Client: The target is a DinB-like domain-containing protein from Chloroflexota, possibly one domain of a longer chain, and its sequence is: MESNELIIDGLGRVNQLLHRVLKDLPFEMLNEMPSKDTNSISWLLWHLTRVQDHHLSDLEGVPQLWVSSNFYAQFEMDPNGDETGNGHTIEQVKAFNVKDSMLLTRYNDAVFARAKRYLPQLTCKDFNRVLDEPQYDPMPTVGVRLVSVLSDNTQHVGQALFVRGMLQGFGWRV
The starting binder is a 72-residue minibinder: NISDDDEDKALMAVLEEVYKADNGVFEVDEEEAADWAFDPDNSENVPDYLKEYIEEKGLDREELLELIKKFR

Here is the predicted structure of the unmutated complex.
């Protein structure tokens, strides 16, 4: 299995788990924080998708779908491509509100579909290309960046699954 | 809520990206994307919510093609 295929498989598992956590999710739980100091399902799924869109679009050299396909407008947010939720305060999480879970599904599906088209184009040489990010030591390669995206996405979708269990109890996955 | 144009644009973005991924292409051929979405052989590759949207709106192939073109 090639490195690009491993990343695609991993992001595909994130996409499948995103669909699962949203399936039959009561609307009142979509934006609910299980305690005052925790992230909501909607914030977690939005954040992970923003991270994927941001970094994969940058690697490919194309505008983010967030901007080019007006997903920001559907989320009633600004077209700021640098806003991924990284560093959000609890008040920003509390204020985060998605009006339809299908917005999260459509956005992740579009971003993952773009990844499935783009990633097979990458060779071993492409994976080893060093990104011009001098704030890091060592500077990341394309491969390191892709693993970082996969790790971020996997952690956050796992947290979304856990939050649904907190809100709805053991039986939600049946 | 979401405006009709915003929803249509998001659904066309999903269609275009899935079409490109399924066919291994960088650019959308608008005619082929419309044909692809209506071809029964591609039914499992087209998201269910897209098929439901097309059915609910009563879109034919030419109307879908016009939507694809509208947001490009």
């Amino acid at each position: 299995m090639e490195s690009n295929e491993l990343i695609i498989d991993g992001l595909g598992r994130v996409n499948q788990l995103l669909h699962r956590v949203l399936k039959d999710l009561p609307f009142e739980m979509l934006n609910e924080m299980p305690s005052k100091d925790t992230n909501s399902i909607s914030w977690l799924l939005w954040h992970l998708t923003r991270v994927q869109d941001h970094h994969l679009s940058d690697l490919e050299g194309v505008p983010q779908l967030w901007v080019s396909s007006n997903f920001y407008a559907q989320f009633e947010m600004d077209p700021n491509g640098d806003e991924t939720g990284n560093g959000h305060t609890i008040e920003q999480v509390k204020a985060f509100n998605v009006k339809d879970s299908m917005l999260l599904t459509r956005y992740n599906d579009a971003v993952f579909a773009r990844a499935k088209r783009y990633l097979p184009q990458l060779t071993c040489k492409d994976f080893n290309r060093v990104l011009d990010e001098p704030q890091y030591d060592p500077m990341p390669t394309v491969g390191v960046r892709l693993v970082s995206v996969l790790s971020d996405n996997t952690q956050h979708v796992g947290q979304a699954l856990f939050v649904r269990g907190m809100l709805q109890g053991f039986g939600w996955r049946v | 809520n979401i405006s009709d144009d915003d929803e249509d644009k998001a659904l066309m973005a999903v269609l275009e990206e899935v079409y490109k991924a399924d066919n291994g292409v960088f650019e959308v051929d608008e005619e082929e994307a419309a044909d692809w979405a209506f071809d029964p052989d591609n039914s499992e590759n087209v998201p269910d919510y897209l098929k439901e949207y097309i059915e609910e709106k009563g879109l034919d192939r030419e109307e879908l093609l016009e939507l694809i073109k509208k947001f490009r």
What does the site look like, and how are changes judged?

Consultant: All structures and all binding outcomes here are computed by a prediction model; none is measured in a laboratory. The target's site is mostly helical. It has nonpolar spots at Leu65, Phe71, Met102, Leu103, Ala110 and Ala113, ringed by the positive charges of Arg106, Arg114 and Arg117. The binder covers it mainly with helix 1. There, Glu17 forms a salt bridge with target Arg114, Glu7 forms one with Arg106, and Leu11 and Val14 pack on Arg106. Binder Tyr49, on helix 4, packs on Met102, Arg106 and Asp109 and hydrogen-bonds to Asp109. Each round is compared with the best design so far, the baseline.

Client: Binder Phe26 sits in a loop, against target Arg117 and Gln121. What does Phe26Lys do?

Consultant: Phe26Lys is superior by the score and becomes the baseline. The aromatic packing on Arg117 and Gln121 goes, and Lys26 only grazes Arg117. Perhaps a charged, flexible side chain simply suits this polar edge better than an exposed aromatic ring.

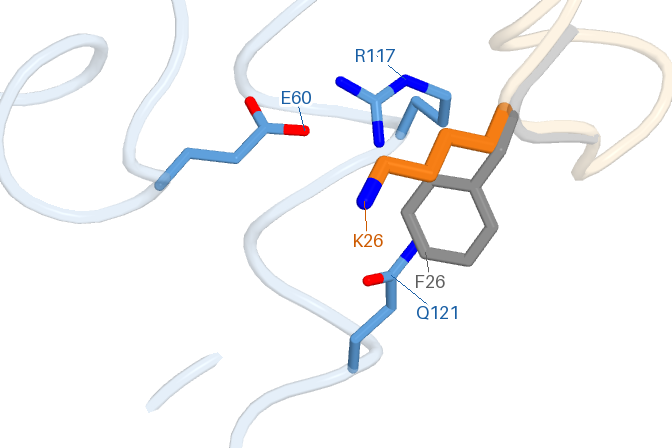
Phe26Lys in the binder, old side chain gray and new one orange, near target Glu60, Arg117 and Gln121 in blue. Here and below, any dashes link polar atoms that lie close in one sampled model; the text goes by what most predictions agree on, which may be fewer bonds.

Client: On helix 4, what about Tyr49Gln?

Consultant: Predicted binding is greatly reduced, so the baseline stays. Tyr49 packs on target Met102, Arg106 and Asp109 and hydrogen-bonds to Asp109. With Gln49 the model finds no reliable placement. Glutamine is polar but has no aromatic ring, which probably leaves Met102 and Arg106 poorly covered.

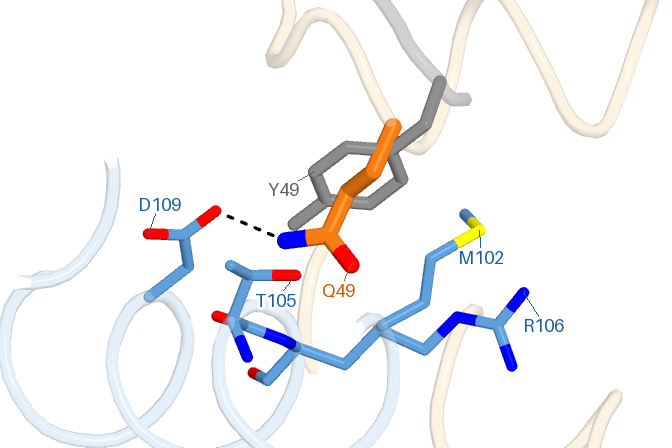
Tyr49Gln in the binder, with target Met102, Thr105, Arg106 and Asp109.

Client: The next round pairs two helix 1 mutations, Ala10Gly and Glu16Thr. Ala10 packs on target Phe71 and Gln74; Glu16 has no steady contact.

Consultant: The pair comes out ahead in the prediction and is carried forward. Gly10 makes only light contact with Ser69, Phe71 and Gln74, and Thr16 still touches nothing steadily, while binder Ile2 now packs on Gln74. The contacts don't show which mutation helps.

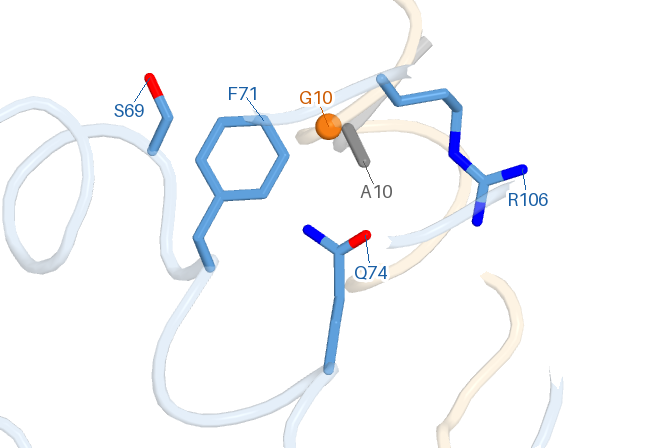
Ala10Gly in the binder, with target Ser69, Phe71, Gln74 and Arg106.

Client: Further along helix 1, Val18Thr and Lys20Leu go in together. Lys20 lies against Arg117, a like charge.

Consultant: Together they are disfavored by the calculation, and the baseline stays. Thr18 grazes target Ala113 as Val18 did, and Leu20 still packs on Arg117. Glu17 gains a salt bridge with Arg117 and Lys26 reaches Gln121, but Ala13 loses Phe71 and Ala21 loses Ala113. Those lost nonpolar contacts may outweigh the gains.

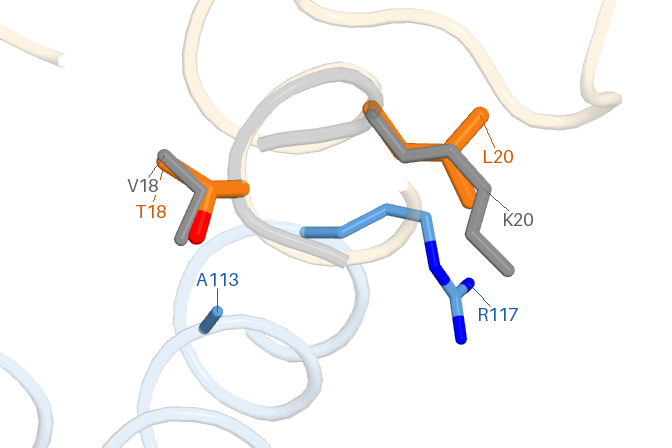
Val18Thr and Lys20Leu in the binder, with target Ala113 and Arg117.

Client: What about a triple on helix 1: Lys9Arg, Leu11Ala and Ala21Thr?

Consultant: This triple is inferior by the score, and by a wide margin, so it is dropped. In the baseline, Lys9 hydrogen-bonds to the backbone of target Ser68 and packs on Ser69 and Asn70, Leu11 packs on Arg106, and Ala21 packs on Ala113. No trustworthy pose exists for the triple. Alanine's shorter side chain may leave Arg106 uncovered, but the three effects can't be separated.

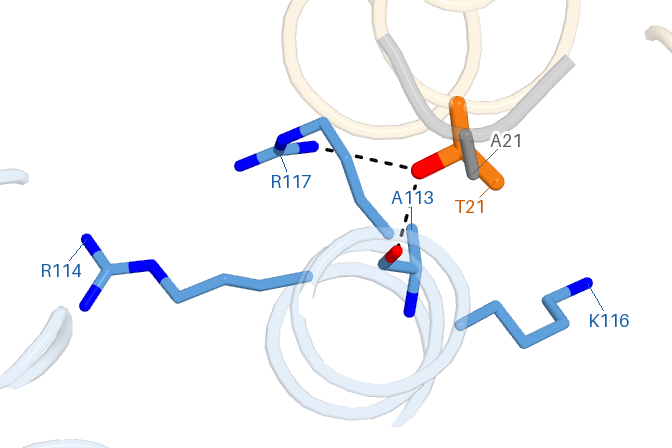
Ala21Thr in the binder, with target Ala113, Arg114, Lys116 and Arg117.

Client: Another helix 1 triple is Glu7Lys, Gly10Ala and Ala21Tyr, which restores the original alanine at position 10.

Consultant: It is predicted to bind more weakly, and the baseline stands. Lys7 still grazes target Arg106, now with a like charge, which is a plausible cost. Ala10 packs on Phe71 again. Tyr21 leaves Ala113 for Lys116 and Arg117, while Lys9 loses its hydrogen bond to the Ser68 backbone and Glu17 its packing on Arg114. The blame can't be divided.

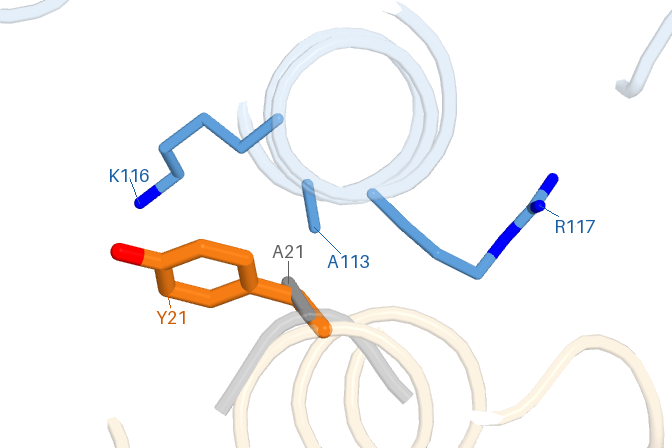
Ala21Tyr in the binder, with target Ala113, Lys116 and Arg117.

Client: Asp6Asn is a single mutation near the start of helix 1. Does removing the charge matter?

Consultant: Predicted binding is essentially unchanged, so the baseline isn't replaced. Asp6 hydrogen-bonds to target Asn70, and its backbone hydrogen-bonds to Gln74. Asn6 keeps the backbone bond and packs on Gln74, but the bond to Asn70 goes. The negative charge is apparently not essential here.

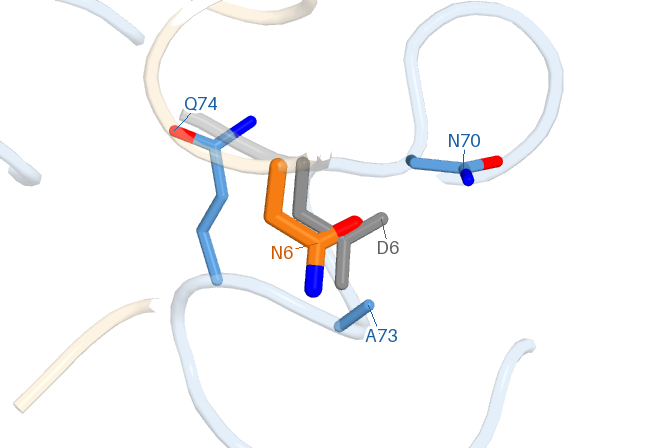
Asp6Asn in the binder, with target Asn70, Ala73 and Gln74.

Client: How does a round with Ile2Gln, Ala21Met and Tyr49Leu fare?

Consultant: It comes out far behind in the prediction and is set aside. The baseline has Ile2 on target Gln74, Ala21 on Ala113, and Tyr49 on Met102, Arg106 and Asp109. The model can't place the variant with confidence. Leu49 is nonpolar but can't make tyrosine's hydrogen bond to Asp109, which may contribute; the other two mutations cloud the reading.

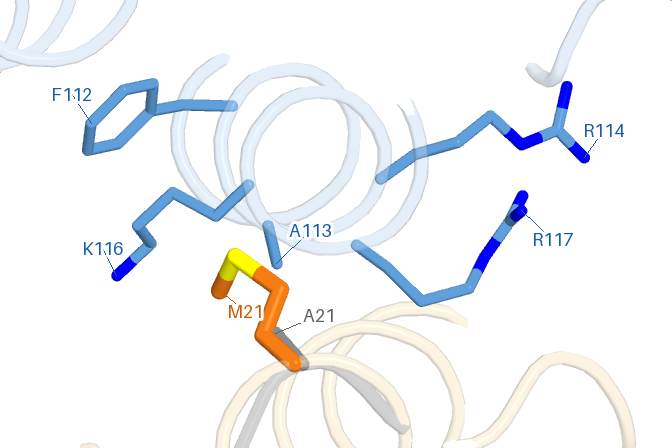
Ala21Met in the binder, laid onto the earlier design's pose, with target Phe112, Ala113, Arg114, Lys116 and Arg117.

Client: Ile2 changes again in Ile2His, Lys9Arg and Glu17Met. Glu17 is the residue bridged to Arg114.

Consultant: The triple is strongly disfavored by the calculation, and the baseline holds. Glu17 packs on target Leu65 and Arg114 as well as bridging to Arg114. Methionine could still pack but carries no charge, so losing the salt bridge is a likely part of the cost. With no dependable pose and three mutations, that remains an inference.

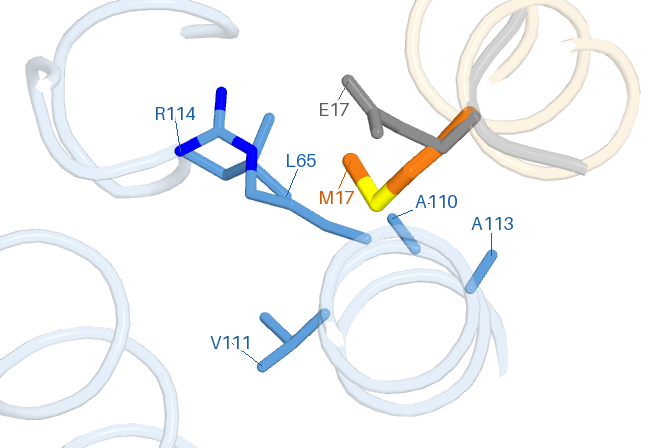
Glu17Met in the binder, laid onto the earlier design's pose, with target Leu65, Ala110, Val111, Ala113 and Arg114.

Client: Ser3 sits in the leading loop with no steady target contact. What does Ser3Ala do?

Consultant: It scores about level with the baseline, which therefore stays. Ala3 touches nothing steadily either. Ile2 loses its packing on target Gln74 and Glu17 its packing on Arg114, yet the prediction hardly moves. A small swap away from the target would be expected to matter little.

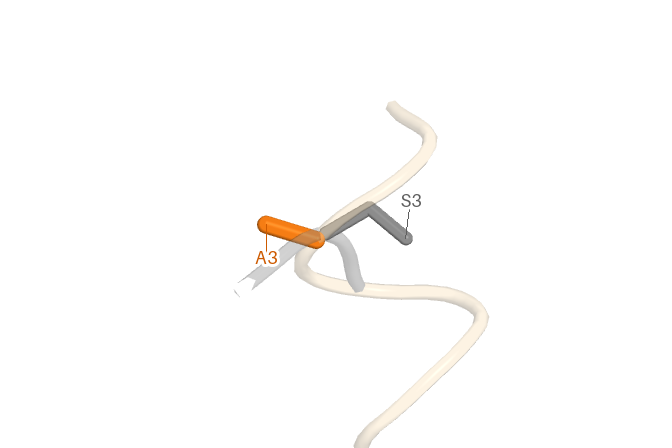
Ser3Ala in the binder, where no target residue is close enough to be drawn.

Client: Next come Lys9His, Ala13Pro and Val18Ile, all on helix 1.

Consultant: Predicted binding is reduced, and the mutations are not kept. His9 merely brushes target Gln74, losing lysine's contacts with Ser68, Ser69 and Asn70. Pro13 packs on Ser69 and Phe71, and Ile18 touches Ala113 as lightly as valine did. Proline generally fits poorly inside a helix, which may explain part of the loss.

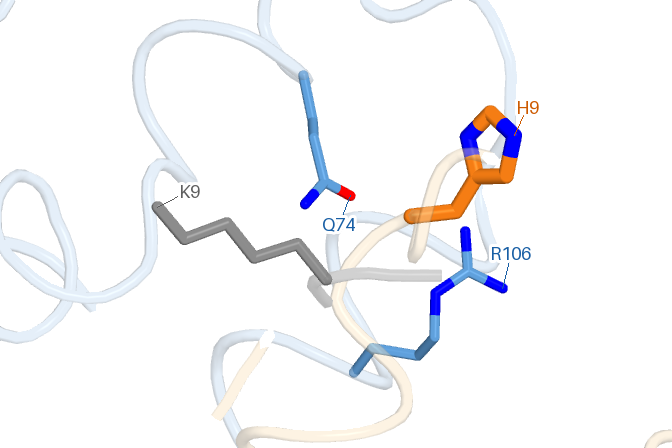
Lys9His in the binder, with the old binder laid onto the new pose, near target Gln74 and Arg106.

Client: What happens with Ile2Thr, Val14Lys and Lys20Glu? Val14 packs on target Arg106 and Ala110.

Consultant: The trio is predicted to bind much more weakly, so the baseline remains. Its pose is too uncertain to read new contacts. Val14Lys would set a positive charge beside Arg106, a probable source of repulsion. Lys20Glu does the reverse, offering Arg117 an opposite charge, but that doesn't rescue the combination.

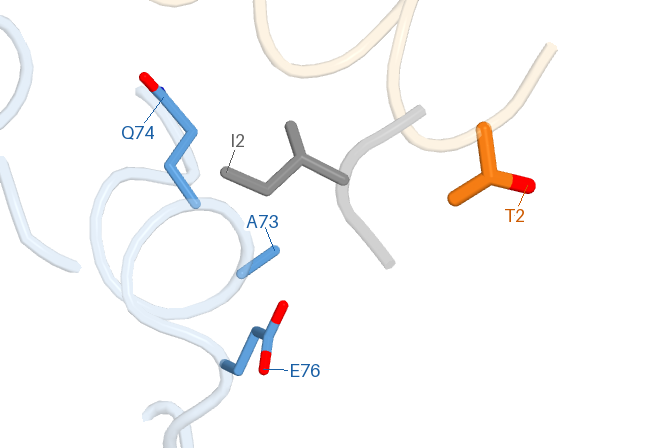
Ile2Thr in the binder, laid onto the earlier design's pose, with target Ala73, Gln74 and Glu76.

Client: Then Asp4Glu, Lys9Ala and Leu11Met. Asp4 has no steady contact, Lys9 has its hydrogen bond to the Ser68 backbone, and Leu11 packs on Arg106.

Consultant: This round is favored by the calculation, and all three mutations enter the baseline. Glu4 still touches nothing steadily, Ala9 only skims target Gln74, and Met11 keeps the packing on Arg106. Elsewhere, Ile2 shifts from Gln74 to Leu103, Asp6 packs on Gln74, and Glu17 packs on Ala110 instead of Arg114. Lysine's contacts at position 9 are evidently dispensable in this combination, but no single mutation can take the credit.

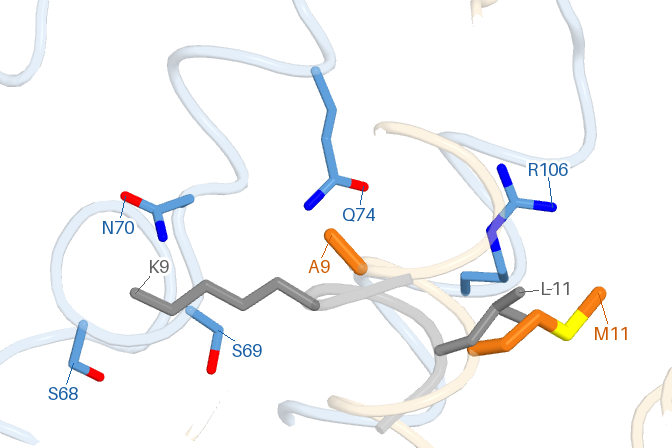
Lys9Ala and Leu11Met in the binder, with target Ser68, Ser69, Asn70, Gln74 and Arg106.

Client: Back to the loop at position 26: does Lys26Arg change anything?

Consultant: The calculation sees no real difference, and the baseline keeps Lys26. Both side chains lightly touch target Glu60, Val62 and Arg117. Both are also long and positively charged, which probably explains the tie.

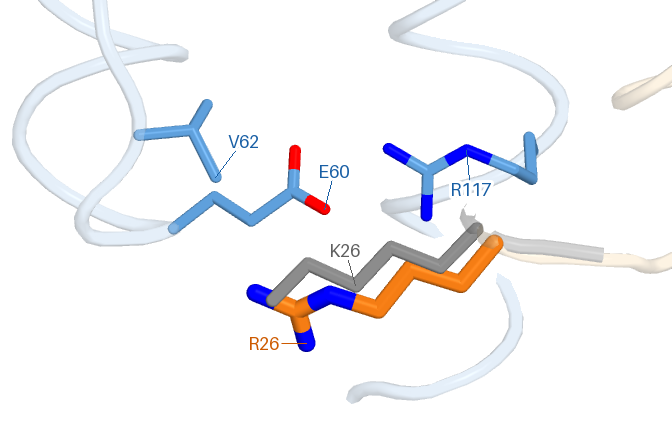
Lys26Arg in the binder, with target Glu60, Val62 and Arg117.

Client: Glu7 only grazes Arg106 now. Would an aromatic, Glu7Phe, do better?

Consultant: It is far inferior by the score, and the baseline stays. Phe7 actually packs on target Arg106 more firmly than Glu7 does, so added contact doesn't translate into a better prediction. Losing a negative charge beside an arginine may be the reason.

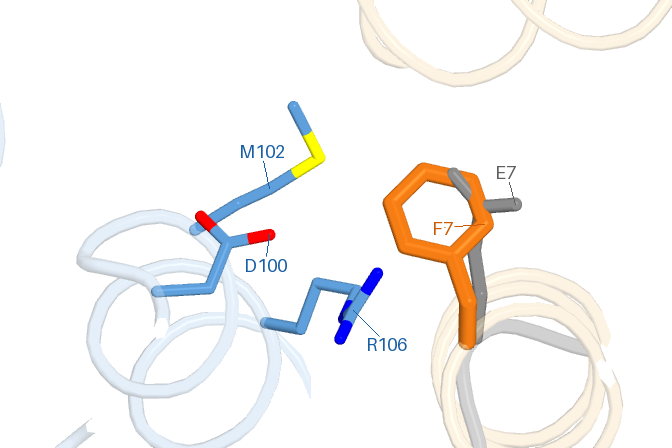
Glu7Phe in the binder, with target Asp100, Met102 and Arg106.

Client: And Ala13Ser, Glu17Gln and Lys26Arg together?

Consultant: Predicted binding drops sharply, so nothing is carried forward. Ala13 packs on target Phe71, and Glu17 packs on Leu65 and Ala110 while bridging to Arg114. The variant has no pose worth trusting. Lys26Arg is neutral alone, so suspicion falls on the other two; glutamine's missing charge would cost the salt bridge.

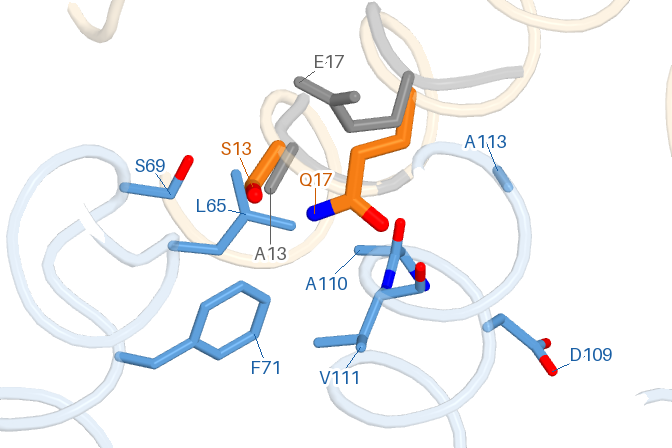
Ala13Ser and Glu17Gln in the binder, laid onto the earlier design's pose, with target Leu65, Ser69, Phe71, Asp109, Ala110, Val111 and Ala113.

Client: Which design stands as the best overall?

Consultant: The best is the baseline formed by Asp4Glu, Lys9Ala and Leu11Met, on top of Phe26Lys, Ala10Gly and Glu16Thr. It is predicted to bind far more tightly than the start, with a confident modelled interface. Its sequence is: NISEDDEDAGMMAVLTEVYKADNGVKEVDEEEAADWAFDPDNSENVPDYLKEYIEEKGLDREELLELIKKFR

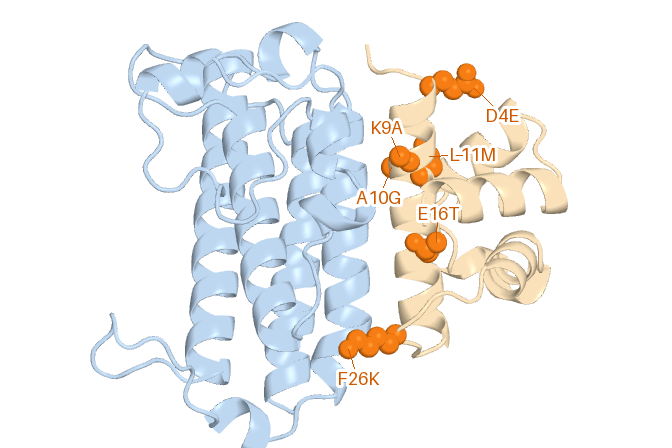
The whole final complex, target pale blue and binder pale orange, with side chains that differ from the start as orange spheres.

Client: What does this target want from a binder?

Consultant: The predictions favor a tyrosine at position 49, against target Met102, Thr105, Arg106 and Asp109. Glutamine alone fails there, and leucine fails in company. They also favor acids facing the arginines: Glu17 for Arg114, where both uncharged replacements sit in losing combinations, and Glu7 near Arg106, where phenylalanine alone does badly.

Between these, helix 1 seems to need modest nonpolar side chains: Met11 and Val14 on Arg106, Ala13 on Phe71, and Ala21 on Ala113. Larger or polar replacements at 21 appear only in losing rounds, always with other mutations. Ile2, now on Leu103, looks worth keeping nonpolar, though its three polar replacements were never tested alone.

The edges are more forgiving. Position 26 prefers lysine to phenylalanine and accepts arginine equally, while Ser3Ala and Asp6Asn change little. Position 9 tolerates alanine in a winning combination. What the predictions advise against is adding positive charge near Arg106, giving up the acid at 17, or trading Tyr49 away, and they warn that more contact isn't always better.